The target is a YlxR domain-containing protein: MRTCVGCRVRAADSELLRVVLVGGDVVPDPRRRMPGRGAWLHPDERCLAKAEKRRAFPRALRAGGAVGVDALRAVLAGGADTGGGIGAGSSRAVEGNRKQVDPS

The starting antibody Fv, numbered sequentially along each chain: VH: QVQLVQSGAEVKKPGASVKVSCKGSGYTFTGSWMHWVRQAPGQRLEWIGEIIVFNGDARYNQKFKGRVTLTVDISASTAYMELSSLRSEDTAVYYCARADLLFPIMDIWGQGTLVTVSS VL: DVVMTQSPLSLPVTPGEPASISCRSSQSLVNKPGITFLNWYLQKPGQSPQLLIYGASKRASGVPDRFSGSGSGTDFTLKISRVEAEDVGVYYCMQSLQLPYTFGQGTKVEIK

This is the structural model for those sequences.
């Protein structure tokens, strides 16, 4: 169980996207292999917006100040364009937390 | 259609540098990593490095220590790999390959760029 | 660096028959959450590599179901249930758990 830094709701690890700080920007770590302190977020724009309003990322990631979220926002808004497919219908599926959806 | 189109073949002398370009289209360029991989004649694939397109932050295979630089030009949807101090063993086909930030697997590859280093 | 070792390195096959390729890693490719960082690529003659399998067992989009992957930890297998002429080329396993990412030597599959 992890807590989404946006909405503050506890959820199963498989429902949340791990993010880390890379070069001053919040970068997705969907396979949970990147080093450093992580934060957890529902992979949707609403939770991202809540996390931004609360300034949750600098504190959760132990940054000295504000951090960039534009890359994260772009992928959450646009959806992944992948050869492996993305799960249907709800929050974006992330690799590693669910079975990769084959096209049905 | 998602595709990566690389610059053309190059012939270089030892000690020179080469810069290979890789233009992405049909997907959100800034929502991805770009990887570079090479293959010398008859040899296995060898990973060179990766760059986060949005902010240009790069990680490198330490084998290429100080000789490789990865960059991006977001406005041109183009990634670059520059390899300096070329040696004959750098003769290879160089590939770019993208990985989506939410599905970080090299799933789309460029056509390859042959770089020949000879005296 | 994680060493990836493939066997066999050359695999002549008759069309319609099965093929099996082994890949071993020098250390486990499973992280704490249980994600496996083993991919398979096919490089057809004169072409760039293409993704076949990720996460040891999951087929990439558009890959025929005659391709299957299995294995865990350090020992992995790619199977082609019935080889077709278009399946010729060099097959590579690849680990993406630790930098630098590393590939196996390749297995050349060809029609005999």

All structures and binding effects here come from computation rather than measurement.

## VH 55

VH Asn55, in CDR-H2, hydrogen-bonds to the target's Asp25 and Val22 backbone. Is a mutant with aspartate in place of Asn55 a stronger predicted binder than the starting design?

Result: No, it is predicted to be far weaker and is set aside. No reliable bound structure emerges. Aspartate probably costs a hydrogen-bond donor while putting a negative charge beside target Asp25.

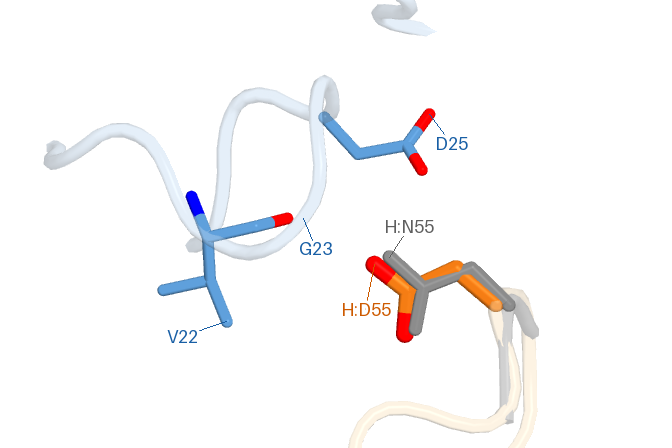
Aspartate in place of VH Asn55, laid onto the earlier pose, with the old side chain gray, the new one orange, and target Val22, Gly23 and Asp25 blue. Only one of the repeated predictions is pictured each time, with dashes for its possible hydrogen bonds; some don't hold up in repeat predictions, and the text doesn't count them.

## VH 52 and 103

VH Ile52, in CDR-H2, rests against target Val22 and Val27, while VH Phe103, in CDR-H3, meets target Gly84 and Glu95. How would binding shift with leucine in place of Ile52 and asparagine in place of Phe103?

Result: It is predicted to strengthen greatly, making this the best design so far. Leu52 keeps both valine contacts, while Asn103 only grazes the target's tail. As the binder resettles, VH Trp33 reaches target Val22, and VH Asn55 and Asp57 hydrogen-bond to the target's Gly23 backbone. VH Pro104 loses its backbone hydrogen bond to target Arg31. A better-seated CDR-H2 may explain the gain, but neither mutation can be credited alone.

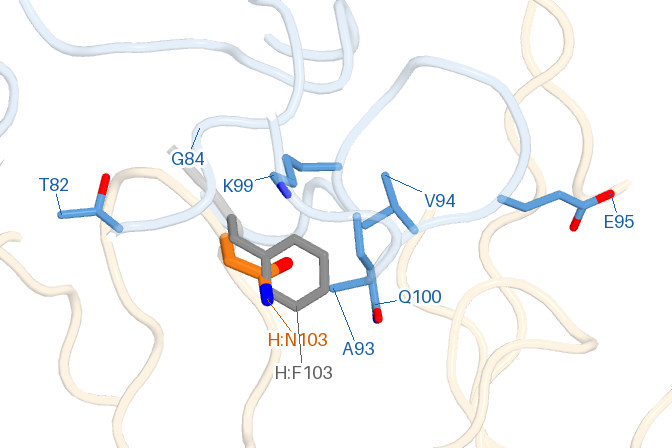
Asparagine in place of VH Phe103, with target Gly84, Ala93, Val94, Glu95, Lys99 and Gln100.

## VL 96 and 99

In CDR-L3, VL Ser96 brushes target Arg31, Arg33 and Asp102, while VL Leu99 has no lasting contact. Is a mutant with threonine in place of Ser96 and phenylalanine in place of Leu99 predicted to bind more strongly?

Result: No, predicted binding is much weaker, and both are dropped. The complex cannot be modelled with confidence. Either larger side chain might crowd the loop.

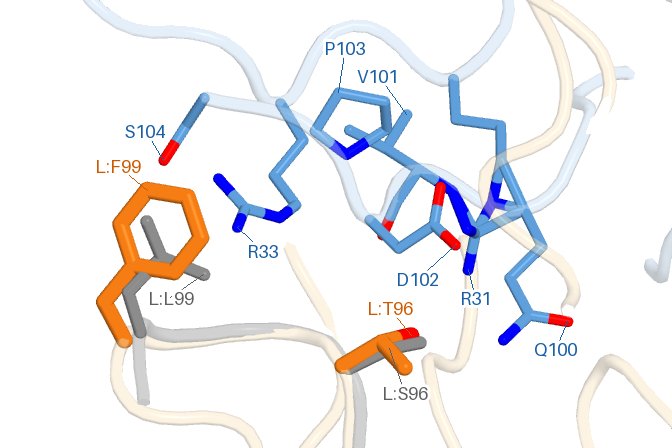
Threonine in place of VL Ser96 and phenylalanine in place of VL Leu99, laid onto the earlier pose, with target Arg31, Arg33 and Asp102.

## VH 102

VH Leu102, in CDR-H3, nestles against target Pro28 and Val75. Does phenylalanine in place of Leu102 make a stronger predicted binder than the best design so far?

Result: No, a far weaker one is predicted, so leucine stays. The mutant's placement is uncertain, but this hydrophobic patch may lack room for a rigid aromatic ring.

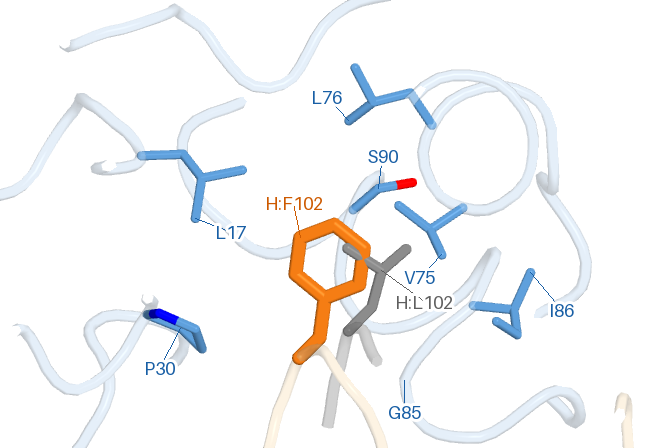
Phenylalanine in place of VH Leu102, with target Leu17, Pro30, Val75 and Leu76.

## VH 35 and VL 58

VH His35, in CDR-H1, has no consistent target contact, and VL Lys58, in CDR-L2, skims target Val94. What would happen to binding with arginine in place of His35 and valine in place of Lys58?

Result: It is expected to weaken sharply, and neither is kept. There is no dependable structure to explain why. Position 35 usually faces the junction of VH and VL, where arginine might disturb the loops' support, though the valine could also contribute.

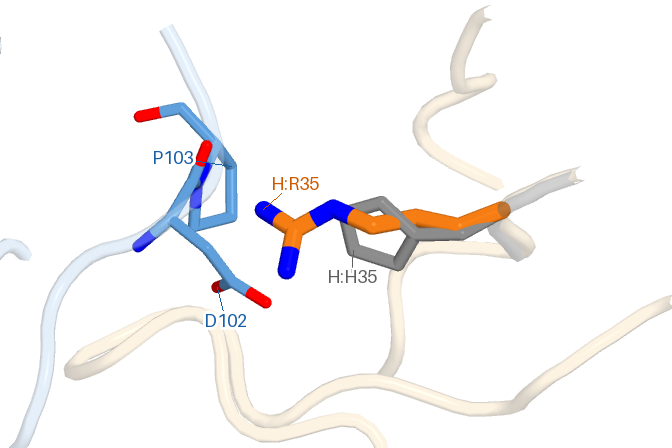
Arginine in place of VH His35, laid onto the earlier pose, with target Asp102 and Pro103.

## VH 105

VH Ile105, in CDR-H3, lightly touches target Val94 and Asp102. Is valine in place of Ile105 predicted to strengthen binding?

Result: No, the prediction is comparable, and isoleucine stays. The binder shifts, and valine makes no regular contact, suggesting that those light touches contribute little.

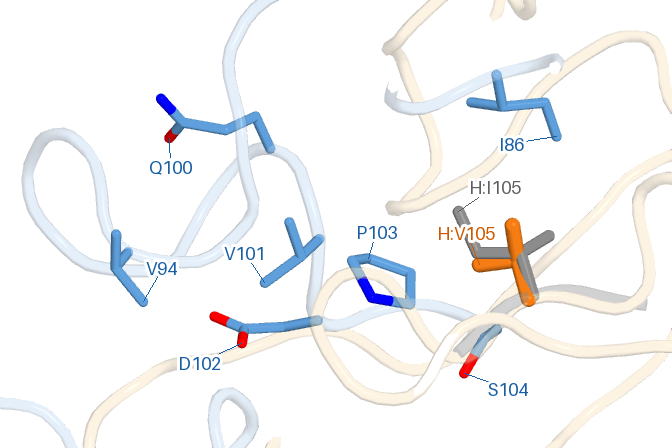
Valine in place of VH Ile105, with target Ile86, Val94 and Asp102.

## VH 31

VH Gly31, in CDR-H1, has no stable contact with the target. Is a mutant with asparagine in place of Gly31 a stronger predicted binder than the best design so far?

Result: Yes, it is predicted to be stronger and is carried forward. The pose adjusts, and Asn31 lies against Val75 in a target helix. Adding a side chain probably extends coverage of the patch that VH Leu101 and Leu102 already meet.

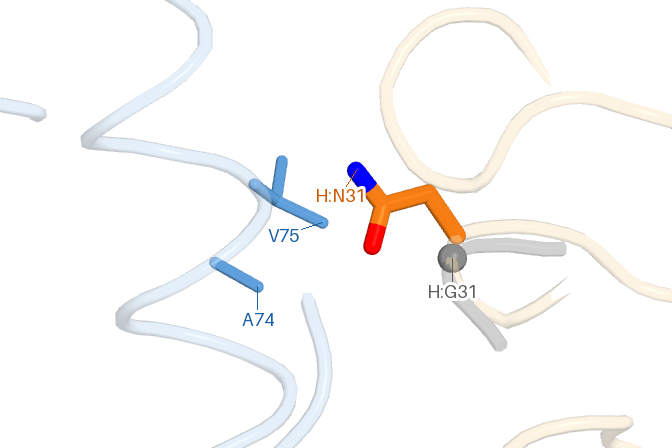
Asparagine in place of VH Gly31, with target Ala74 and Val75.

## VL 33

VL Pro33, in CDR-L1, leans on target Arg32. How would binding shift with aspartate in place of Pro33?

Result: It is predicted to strengthen, giving a new best design so far. In a shifted pose, Asp33 keeps the Arg32 contact and adds a salt bridge to it. Attraction to this arginine-rich loop seems to outweigh repulsion from nearby target Asp13.

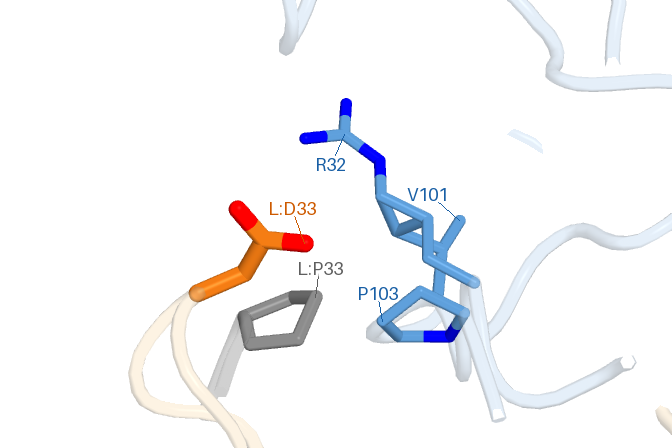
Aspartate in place of VL Pro33, with target Arg32, Val101 and Pro103.

## VL 37

VL Phe37, in CDR-L1, lies against target Arg31 and Arg33. Is a mutant with leucine in place of Phe37 predicted to bind more strongly?

Result: No, computed binding is similar, so phenylalanine remains. Leucine keeps only the Arg31 contact, but the binder moves and VL Ile35 reaches target Arg32, perhaps offsetting the loss.

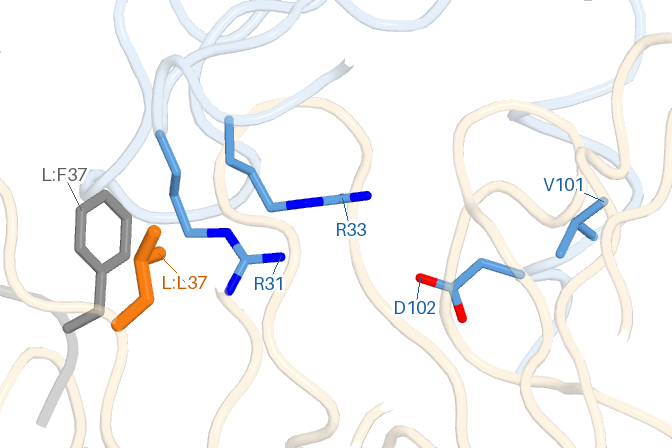
Leucine in place of VL Phe37, with target Arg31 and Arg33.

## VH 54 and 103

VH Phe54, in CDR-H2, covers target Asp25, Asp70 and Ala71, while VH Asn103 now has no persistent contact. Do isoleucine in place of Phe54 and glutamate in place of Asn103 make a stronger predicted binder?

Result: No, predicted binding is weaker, and the pair is discarded. Ile54 loses target Asp70, and in the altered pose VH Asp57 loses its hydrogen bond to target Gly23. Glu103 meets target Ala93 and hydrogen-bonds to the target's Glu95 backbone. These tail contacts apparently cannot repay the losses around CDR-H2, though the two mutations' effects cannot be separated.

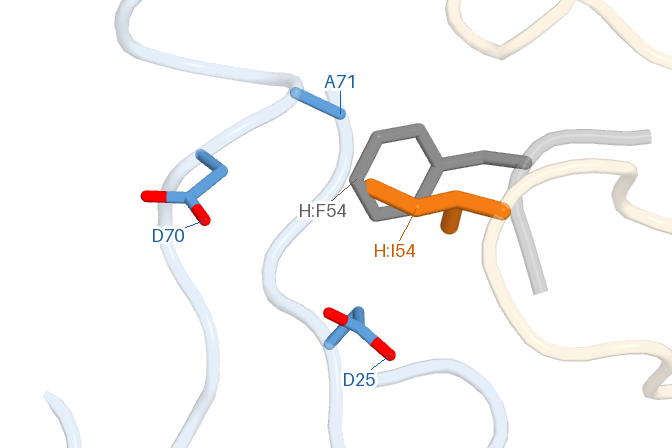
Isoleucine in place of VH Phe54, with target Asp25, Asp70 and Ala71.

## Tyrosine at VL 36

VL Thr36, in CDR-L1, just grazes target Arg31. How would binding change with tyrosine in place of Thr36?

Result: It is expected to stay about the same, and threonine is retained. The pose changes, but tyrosine finds no steady partner, so its extra surface probably goes unused.

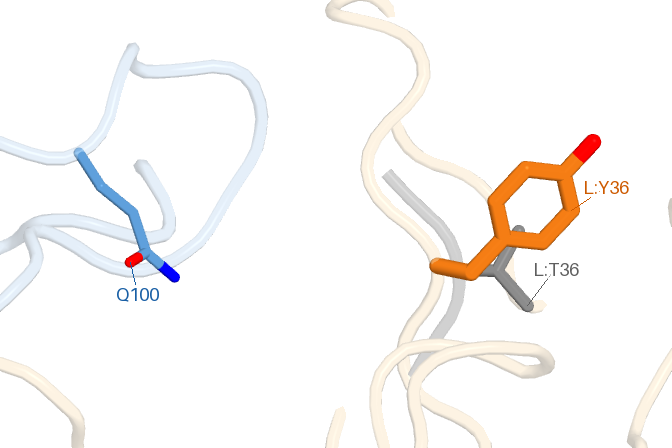
Tyrosine in place of VL Thr36, with target Gln100.

## Phenylalanine at VL 36

VL Thr36 still makes its slight contact with target Arg31. Is phenylalanine in place of Thr36 predicted to strengthen binding?

Result: No, the prediction is again comparable, and the mutation is not kept. This ring also fails to engage the target, although a shift brings VH Arg59 against target Val22. The position seems to tolerate bulk without benefiting from it.

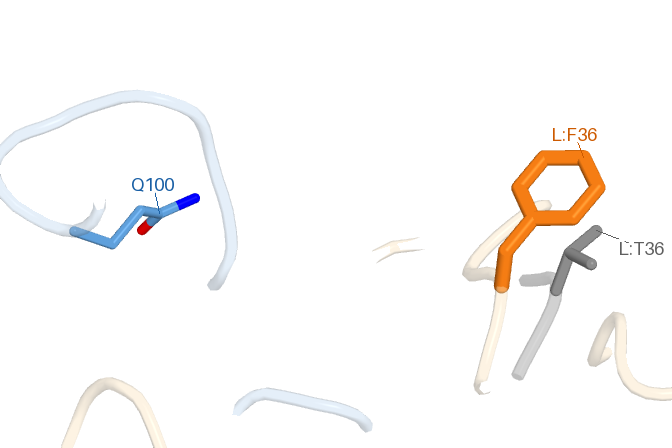
Phenylalanine in place of VL Thr36, with target Gln100.

## VH 100 and VL 96

VH Asp100, in CDR-H3, currently has no lasting contact, and VL Ser96 brushes target Arg31 and Arg33. Is a mutant with serine in place of Asp100 and aspartate in place of Ser96 a stronger predicted binder than the best design so far?

Result: No, it is predicted to be equivalent and is left aside. Asp96 forms a salt bridge with target Arg31 and a backbone hydrogen bond with target Arg33. As the binder moves, VL Ile35 gains target Arg32, but VL Tyr101 stops packing against target Arg33. Gains and losses may cancel.

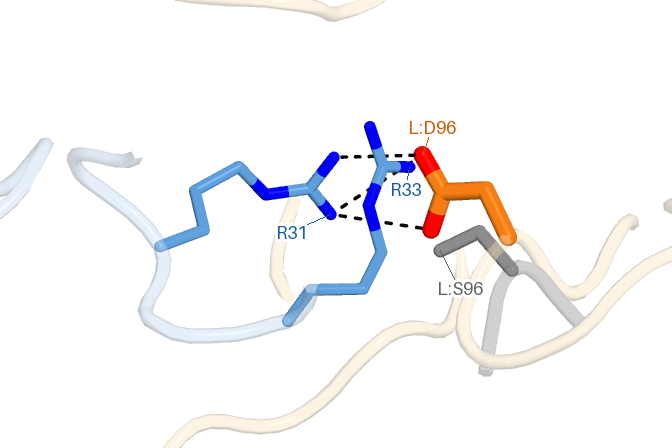
Aspartate in place of VL Ser96, with target Arg31 and Arg33.

## VL 54

VL Tyr54 is a framework residue without a regular target contact. How would binding shift with tryptophan in place of Tyr54?

Result: Little change is predicted, so tyrosine stays. The larger ring reaches target Arg31 in an adjusted pose, but the contacts do not explain why this brings no gain.

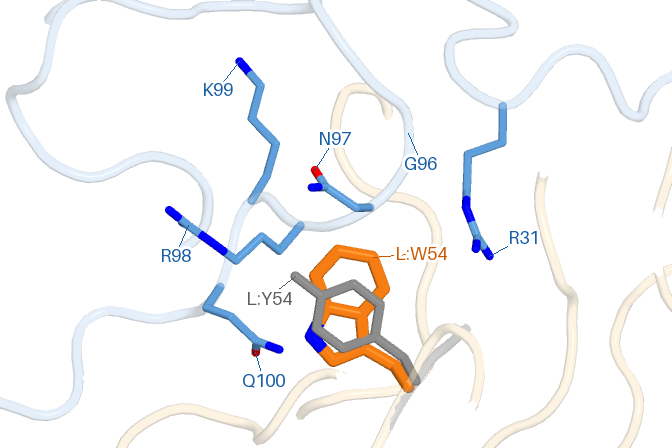
Tryptophan in place of VL Tyr54, with target Arg31 and Gly96 through Gln100.

## VL 35

VL Ile35, in CDR-L1, sits against target Arg31. Is a mutant with tyrosine in place of Ile35 predicted to bind more strongly?

Result: No, modelled binding is comparable, and isoleucine remains. Tyrosine keeps the contact and adds a hydrogen bond to Arg31. With the binder repositioned, VH Asn103 also bonds to that arginine, while VH Pro104 loses touch with it. The new bonds may merely replace lost packing and bonds to water.

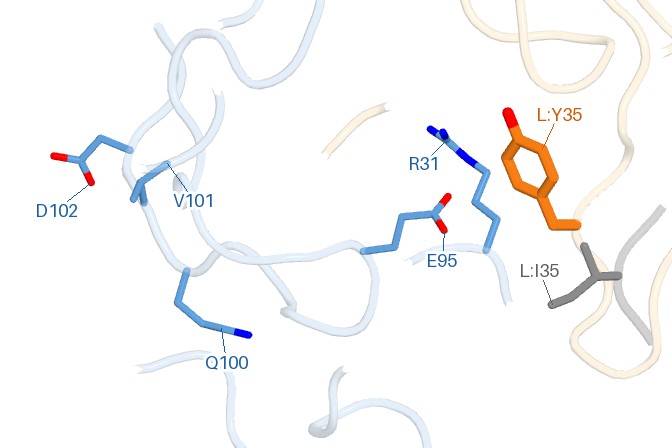
Tyrosine in place of VL Ile35, with target Arg31, Glu95 and Gln100.

## VL 32 and 36

In CDR-L1, VL Lys32 has no consistent partner, and VL Thr36 skims target Arg31. Do serine in place of Lys32 and leucine in place of Thr36 make a stronger predicted binder?

Result: No, the prediction is equivalent, and neither is adopted. The pose shifts, Ser32 remains unengaged, and Leu36 makes a backbone hydrogen bond with target Arg31. Further bonds to this already well-covered arginine seem to add little.

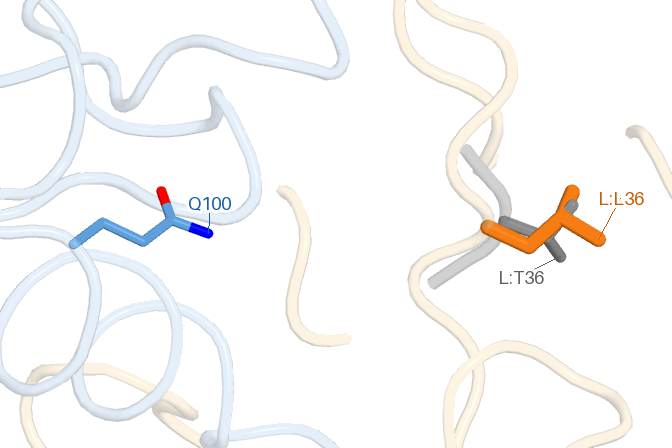
Leucine in place of VL Thr36, with target Gln100.

## Which design ranks highest?

The best design has asparagine in place of VH Gly31, leucine in place of VH Ile52, asparagine in place of VH Phe103 and aspartate in place of VL Pro33. It is predicted to bind far more strongly than the start, with a confidently modelled interface.

Its sequence: VH: QVQLVQSGAEVKKPGASVKVSCKGSGYTFTNSWMHWVRQAPGQRLEWIGEILVFNGDARYNQKFKGRVTLTVDISASTAYMELSSLRSEDTAVYYCARADLLNPIMDIWGQGTLVTVSS VL: DVVMTQSPLSLPVTPGEPASISCRSSQSLVNKDGITFLNWYLQKPGQSPQLLIYGASKRASGVPDRFSGSGSGTDFTLKISRVEAEDVGVYYCMQSLQLPYTFGQGTKVEIK

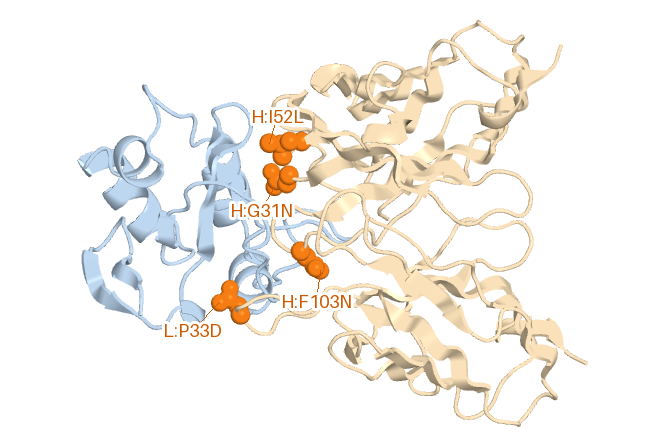
The whole final complex, with the target pale blue, the binder pale orange and side chains that differ from the start as orange spheres.

## What does this target want from a binder?

The predictions favor a close-fitting CDR-H2. VH Leu52, helped by Trp33 from CDR-H1, offers hydrophobic surface to the target's strands around Val22 and Val27. VH Asn55 and Asp57 hydrogen-bond to the target backbone, and aromatic VH Phe54 spans target Asp25, Asp70 and Ala71. The target's Pro28 and Val75 patch suits leucines at VH 101 and 102, with asparagine at VH 31 alongside. Small, polar VH Asn103 is favored together with Leu52, though their separate worth is unknown.

Along the target's loop from Arg31 to Arg33, the predictions favor an acidic side chain at VL 33, with packing from VH Pro104 and VL Ile35, Phe37 and Tyr101. Tyrosine is tolerated at VL 35 and leucine at VL 37, while extra contacts with target Arg31 bring no clear gain.

The predictions argue against aspartate at VH 55 and phenylalanine at VH 102. They also disfavor, as pairs, VL Thr96 with Phe99, VH Arg35 with VL Val58, and VH Ile54 with Glu103.